Interviewer: The target is a DUF86 domain-containing protein from Actinomycetota: MTASRDDRLRRRLRDLQRFADDAAYTVELGAAAYLEDSSYGRVLRNNGRHIVVQVATVVEKLPPEFKAEYPDVDWVAIGRMRNLIAHHYDNVDDRLVFAALQRRIPALIERLFRDNGAS

The starting design is a 93-residue minibinder: PTLREMLGAARTDEDYLAVLKALLDEIAEDIADAKDVDPEAARELRALHDVAQRLYLKFGGFTDDDYRALGELIEEFLRVRRAFRRRGGHHRR

Predicted complex (target, then binder):
């Protein structure tokens, strides 16, 4: 079986949708639990950071021509958060990671699926 | 180059992000130095790191207010750094 460029793009968008679902579930568990100084809070925060890394990785794989169709999307912003996680993991403000799960990631998906999932 | 020099030379959003990266690195180094010996300095430095992260993660481009905020953040960091080093520097020499 040979994957086309359209098939790879659709797979990437489905991956982003799945990661946004994971983000929404994480947010529904609540900011208090997410930020709690406990083993449970650490598991949630590790999960939240991983979701950001997954989103950033897929965004990097999206074709430049596809990204050019969305000049209103700040394509590099999620990569900056991954950079903080990779290089400043001891000092990352996890309130900002939670905010990205709550607002940035869902907004990205809604913007992309408005044009690519409308039918 | 110093943080002040980098800021003074910055012209593009990419330049300002490079200044913010350098600031984050320098604050993080000072946090590591302070965390077990000067808890008050460590708390102040962590608060500054949090503010720098918000600027670094800002969605969209930088406004004139953002550039001003970066300058103020650098000056506040240097003030905290000087105070920390004065306390620590006397004992290490």
């Amino acid at each position: 079986m040979t994957a086309s460029r359209d098939d790879r793009l659709r797979r990437r968008l489905r991956d982003l949708q799945r990661f946004a679902d994971d983000a929404a579930y994480t947010v529904e568990l609540g900011a208090a639990a997410y930020l709690e100084d406990s083993s449970y809070g650490r598991v949630l925060r590790n999960n939240g950071r991983h979701i950001v890394v997954q989103v950033a990785t897929v965004v990097e794989k999206l074709p430049p021509e596809f990204k050019a169709e969305y000049p209103d999307v700040d394509w590099v912003a999620i990569g900056r958060m991954r950079n903080l996680i990779a290089h400043h993991y001891d000092n990352v403000d996890d309130r900002l990671v939670f905010a990205a799960l709550q607002r940035r990631i869902p907004a990205l998906i809604e913007r992309l699926f408005r044009d690519n999932g409308a039918s | 180059p110093t943080l002040r020099e980098m800021l003074g030379a910055a012209r593009t959003d990419e330049d300002y992000l490079a200044v913010l990266k350098a600031l984050l690195d320098e604050i993080a180094e000072d946090i590591a130095d302070a965390k077990d010996v000067d808890p008050e300095a460590a708390r102040e430095l962590r608060a500054l790191h949090d503010v720098a992260q918000r600027l670094y993660l800002k969605f969209g481009g930088f406004t004139d207010d953002d550039y001003r905020a970066l300058g103020e953040l650098i000056e506040e960091f240097l003030r905290v750094r000087r105070a920390f080093r004065r306390r620590g520097g006397h004992h290490r020499r």

Where do they meet?

Designer: Binder helices 2 and 3 and the following loop face target R80, M81, N83, L84 and L96, in helices, and H88, N91, V92 and D93, in loops. The patch is hydrophobic with polar, charged surroundings. All structures and outcomes here are computed predictions, not measurements. Each design is made from and compared with the template, the best design so far.

Interviewer: After L57V, how well does this binder bind?

Designer: Far less well, the prediction says. Binder L57, on helix 3, nestles against target R80, M81, L84 and L96. Valine leaves no reliable pose, perhaps because it is too short to fill that space and less suited to a helix.

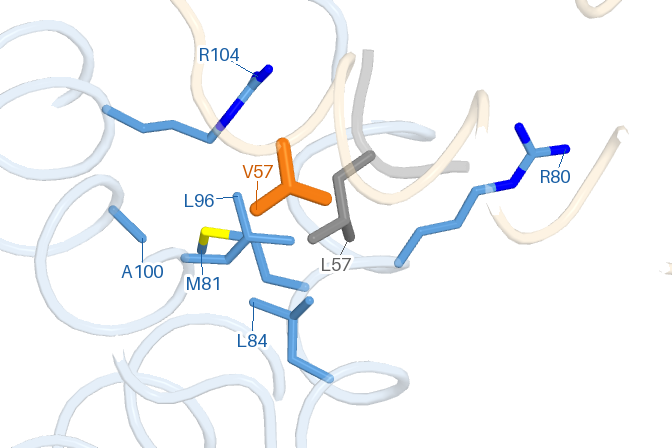
L57V beside target R80, M81, L84 and L96, with the old side chain gray, the new one orange and target residues blue. Only one of the repeated predictions is pictured each time, with dashes for its possible hydrogen bonds; some don't hold up in repeat predictions, and the text doesn't count them.

Interviewer: Does R46I damage binding?

Designer: It doesn't; predicted binding is stable. Binder R46, on helix 3, only grazes target N91, so there seems little to lose. Isoleucine makes no lasting contact, and binder Y56 slips off target L84. The template keeps arginine.

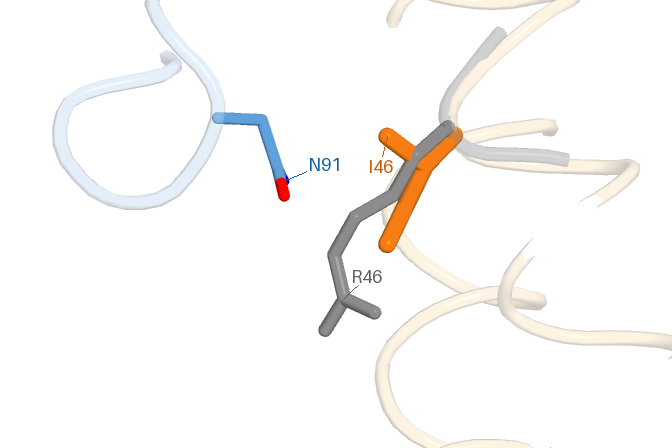
R46I beside target N91.

Interviewer: Does L24S improve recognition of the target?

Designer: No, predicted recognition worsens sharply. Binder L24, on helix 2, just brushes target L84 and H88, yet serine leaves the binder without a convincing placement. Such light contacts hardly explain that; leucine may also support the binder's own fold.

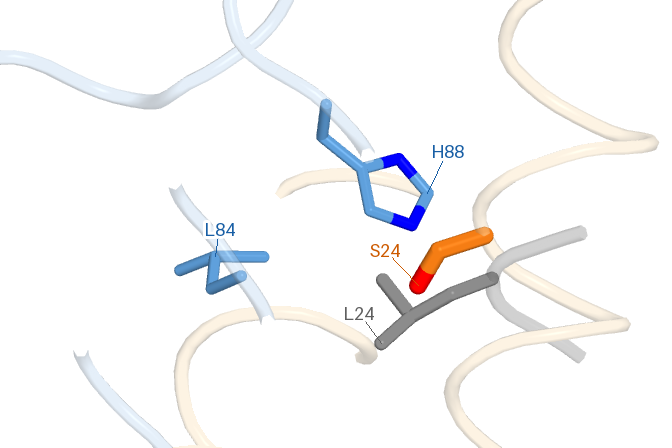
L24S beside target L84 and H88.

Interviewer: Quick check on D50Q, R54W and K58Y together: gain, loss, or wash?

Designer: A large predicted loss. On helix 3, binder D50 forms a salt bridge with target R95, R54 rests on target L96, and K58 makes a backbone hydrogen bond to target R80. No dependable complex emerges afterward. Two new aromatics may crowd the interface, but no substitution can be blamed individually.

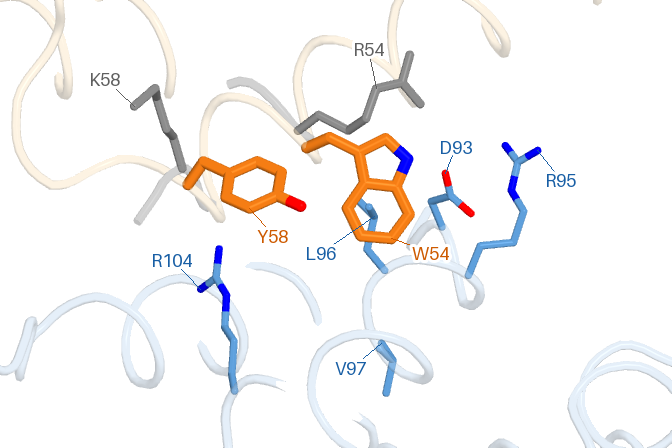
R54W and K58Y laid onto the earlier pose, near target D93, R95, L96 and R104.

Interviewer: How well does it bind after L17E?

Designer: Better than before, as modelled. Binder L17, on helix 2, lies against target R80, and glutamate turns that contact into a salt bridge, plausibly a better match for a positive side chain. Binder L24 also settles onto target H88 and binder F59 onto R80, while binder K58 and G60 lose backbone hydrogen bonds. This design becomes the template.

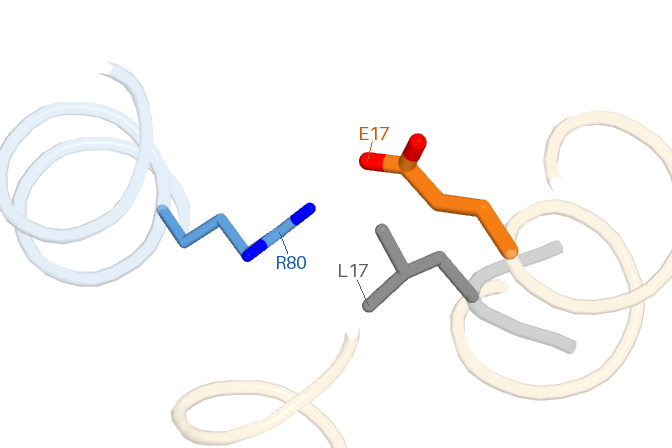
L17E beside target R80.

Interviewer: Assess whether D50K damages binding.

Designer: It doesn't; predicted binding improves. Binder D50 puts a negative charge near target D93, whereas lysine packs against that aspartate. Relief of the repulsion probably outweighs having lysine near the positive target R95. Binder H49 also gains a hydrogen bond to target H88, though binder R46 loses one to target N91. K50 joins E17 in the template.

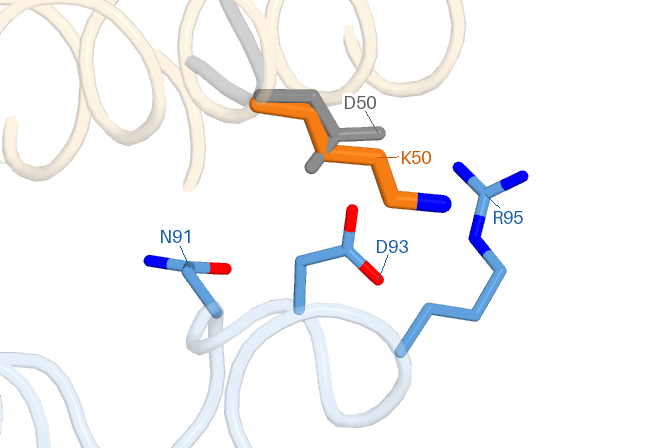
D50K beside target N91, D93 and R95.

Interviewer: Do Y56T, K58W and F59W together improve recognition?

Designer: No, computed recognition is far worse. Binder Y56, on helix 3, lies across target R80 and L84 and hydrogen-bonds to target N83; threonine scarcely reaches R80. Binder W58 loses the backbone bond to R80 and only skims target R104, while loop residue 59 moves from target D74 to R80. Losing tyrosine plausibly contributes, but the effects are entangled.

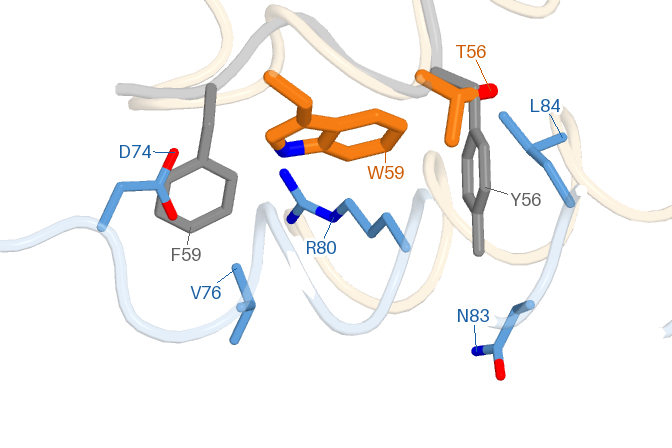
F59W and Y56T beside target D74, R80, N83 and L84.

Interviewer: F59V alone: gain, loss, or wash?

Designer: A predicted wash. Valine touches target D74 just as phenylalanine does, suggesting that this binder loop position has no need of a ring. The template is unchanged.

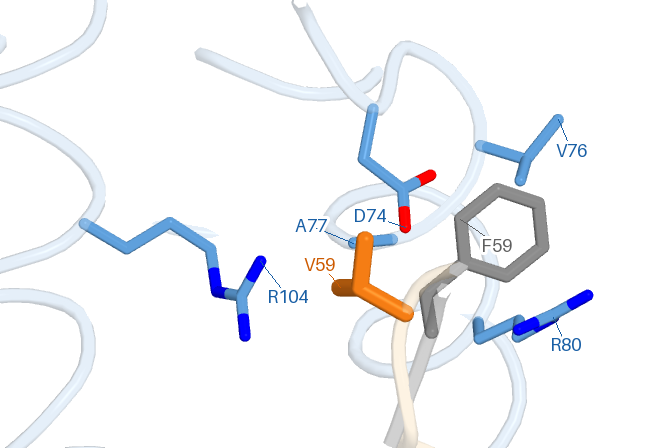
F59V beside target D74, V76, A77 and R80.

Interviewer: After H49T, how well does it bind?

Designer: Less well, by the prediction. Binder H49, on helix 3, sits against target H88 and N91 and hydrogen-bonds to H88. Threonine keeps only a faint touch on N91, apparently too short to span this target loop.

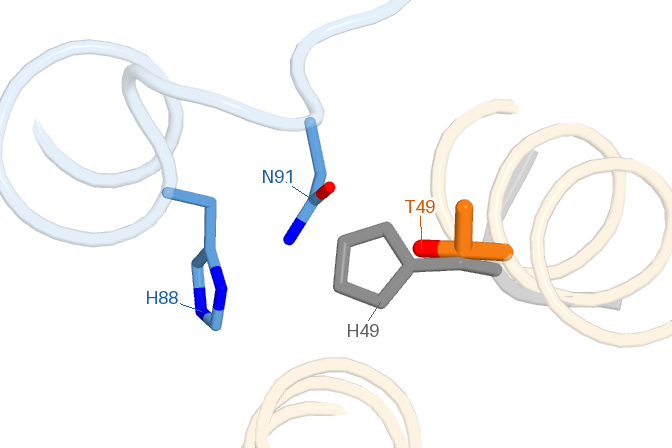
H49T beside target H88 and N91.

Interviewer: Does Y56V harm binding?

Designer: It does; modelled binding suffers. Valine still meets target R80 and makes a backbone hydrogen bond to it, but tyrosine's contact with target L84 and bond to target N83 disappear. Hydrophobicity without the reach or the hydroxyl seems insufficient.

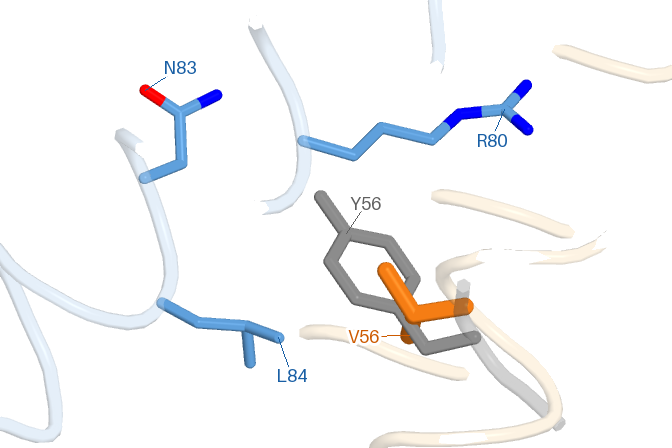
Y56V beside target R80, N83 and L84.

Interviewer: Does K58E confer better recognition?

Designer: No; predicted recognition is unaffected. Binder K58, at the end of helix 3, makes a backbone hydrogen bond to target R80. Glutamate has no stable contact, but binder F59 leaves target D74 and picks up a backbone bond to R80, which may compensate. The template keeps lysine.

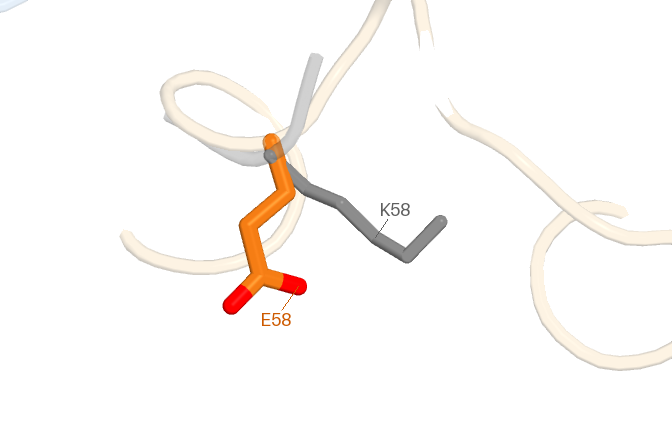
K58E, with no target residue near enough to draw.

Interviewer: Q53D, Y56W and F59Y together: gain, loss, or wash?

Designer: A heavy computed loss. Binder Q53, on helix 3, fits against target L84 and V92 and hydrogen-bonds to the target backbone at N91 and D93. Aspartate is shorter and could repel D93, while tryptophan at 56 lacks tyrosine's hydroxyl and tyrosine at 59 adds one near target D74. With no trustworthy pose, the cause stays open.

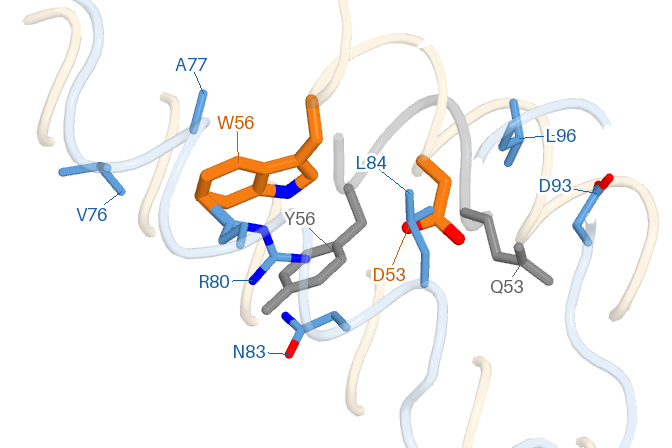
Q53D and Y56W beside target R80, N83, L84 and D93.

Interviewer: How does the binder fare after L57D?

Designer: It is expected to bind far less well, and finds no clear docking position. Aspartate would put a charge where leucine meets target M81, L84 and L96, and burying it among those hydrophobic side chains is probably costly.

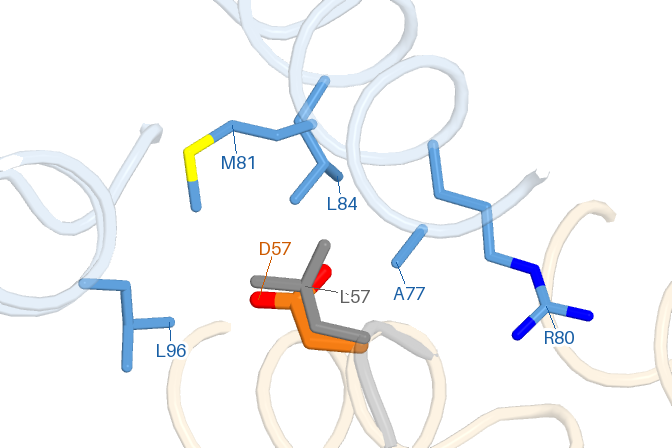
L57D laid onto the earlier pose, near target R80, M81, L84 and L96.

Interviewer: Do Q53L, L57V and F59K together damage binding?

Designer: They do; predicted binding suffers badly, with no credible arrangement of the pair. Leucine at 53 cannot make glutamine's side-chain hydrogen bonds, and lysine replaces the loop ring that touches target D74. L57V is already very harmful alone in the starting design, so it might suffice here.

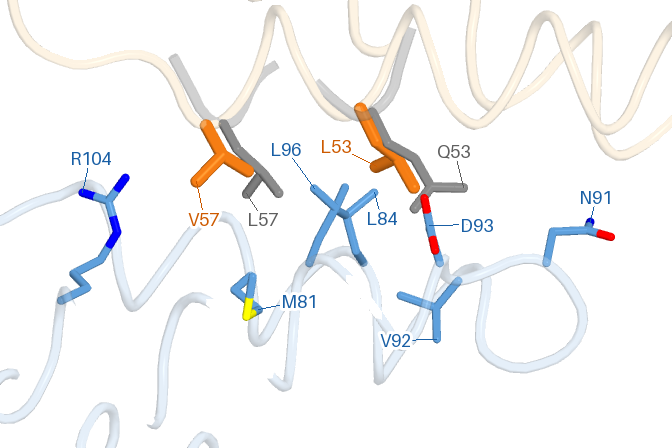
L57V and Q53L laid onto the earlier pose, near target M81, L84, V92 and L96.

Interviewer: Does Q53H improve recognition?

Designer: No, modelled recognition falls steeply, and the pose becomes uncertain. Histidine can form hydrogen bonds, but its rigid ring probably cannot reach the backbone of target N91 and D93 the way glutamine's flexible amide does.

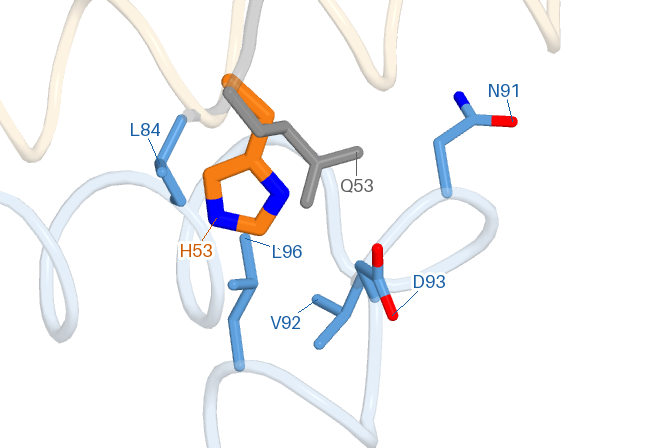
Q53H beside target L84, N91, V92 and D93.

Interviewer: Quick check on Y56N: gain, loss, or wash?

Designer: A predicted loss. Asparagine only grazes target R80 and L84 and misses tyrosine's hydrogen bond to target N83. Since valine also falls short, a small side chain seems inadequate here whether polar or hydrophobic.

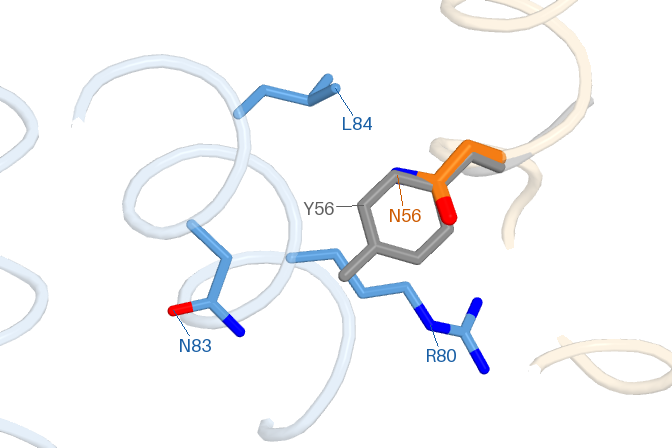
Y56N beside target R80, N83 and L84.

Interviewer: After L57W, how well does it bind?

Designer: About as well as before, as computed. Tryptophan keeps target M81, L84 and L96, gives up target R80, and extends to target V97 and A100, with a backbone hydrogen bond to target R104. The patch appears to accept extra hydrophobic bulk without rewarding it, so the template retains leucine.

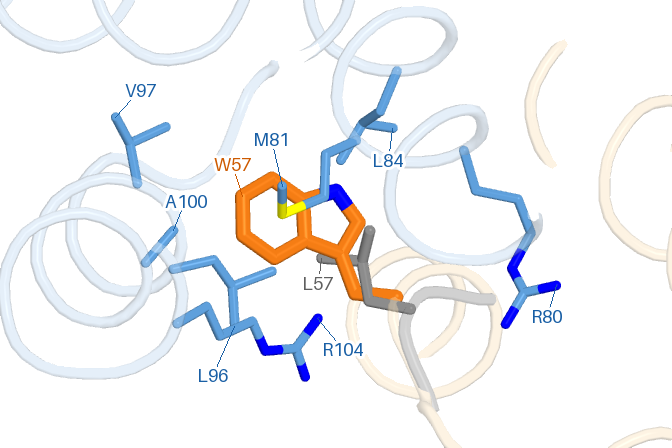
L57W beside target M81, L84, L96, V97 and A100.

Interviewer: Assess whether H49F, F59V and G61D together damage binding.

Designer: They don't; predicted binding holds steady. Binder F49 covers target H88 and N91 without histidine's hydrogen bond, hinting that a ring is what matters. In the binder loop, V59 shifts to target R80, and D61 brings a like charge near target D74, where glycine has no regular contact. Gains and losses could be cancelling. None is carried forward.

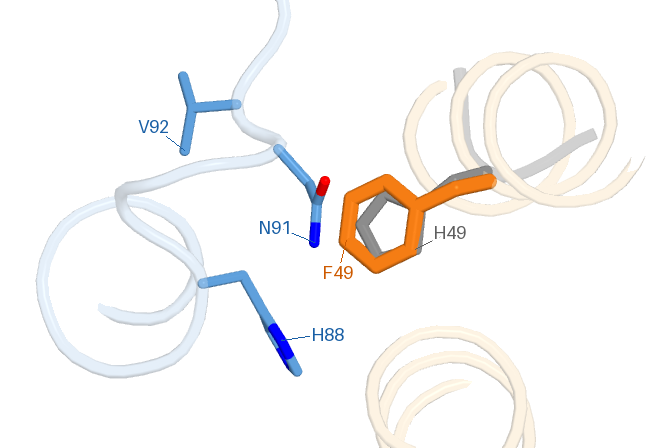
H49F beside target H88, N91 and V92.

Interviewer: Do D13P, K50R and F59V together improve recognition?

Designer: Yes, predicted recognition improves. Binder R50 stays against target D93 without lysine's close approach to target R95. Binder V59 rests on target R80 rather than D74, and binder K58 loses its backbone bond there. Position 13, on helix 2, has no persistent target contact as aspartate or proline. Reduced repulsion may help, but F59V alone is neutral and the other two are never isolated. All three enter the template.

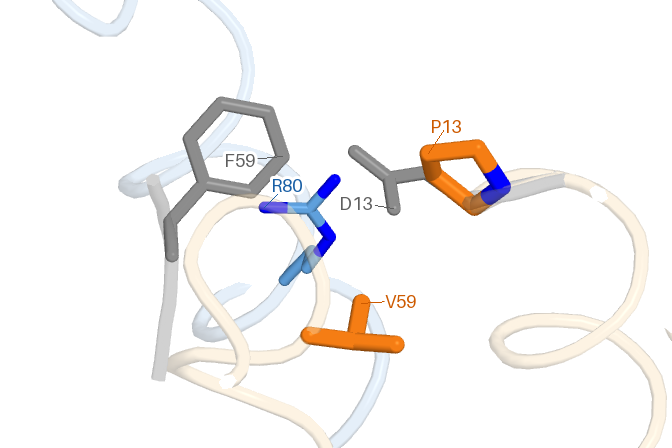
F59V and D13P with target R80, the old binder laid onto the new pose.

Interviewer: Which design is best overall?

Designer: The one carrying D13P, L17E, D50R and F59V. It ranks far above the start, with a confidently predicted interface: PTLREMLGAARTPEDYEAVLKALLDEIAEDIADAKDVDPEAARELRALHRVAQRLYLKVGGFTDDDYRALGELIEEFLRVRRAFRRRGGHHRR

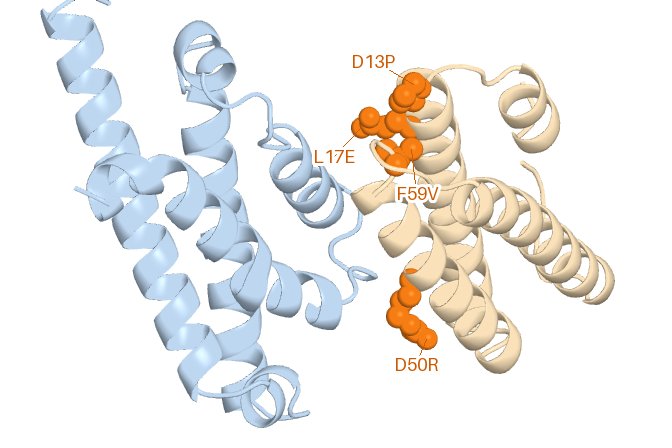
The whole final complex, target pale blue and binder pale orange, with side chains that differ from the start as orange spheres.

Interviewer: What does this target want from a binder?

Designer: The predictions favor an interface carried by helix 3. Binder position 57 needs a sizeable hydrophobe, leucine or tryptophan, against target M81, L84 and L96. Position 53 favors glutamine for the backbone of target N91 and D93, position 56 tyrosine for target R80, N83 and L84, and position 49 apparently a ring against target H88.

Around that core, they favor complementary charges: glutamate at binder position 17 for target R80, and lysine or arginine at 50 for target D93. Binder L24 is worth keeping despite its modest contacts, while positions 46, 58 and 59 each tolerate the single substitution tried. They disfavor valine or aspartate at 57, histidine at 53, small side chains at 49 and 56, serine at 24, and an acid facing target D93.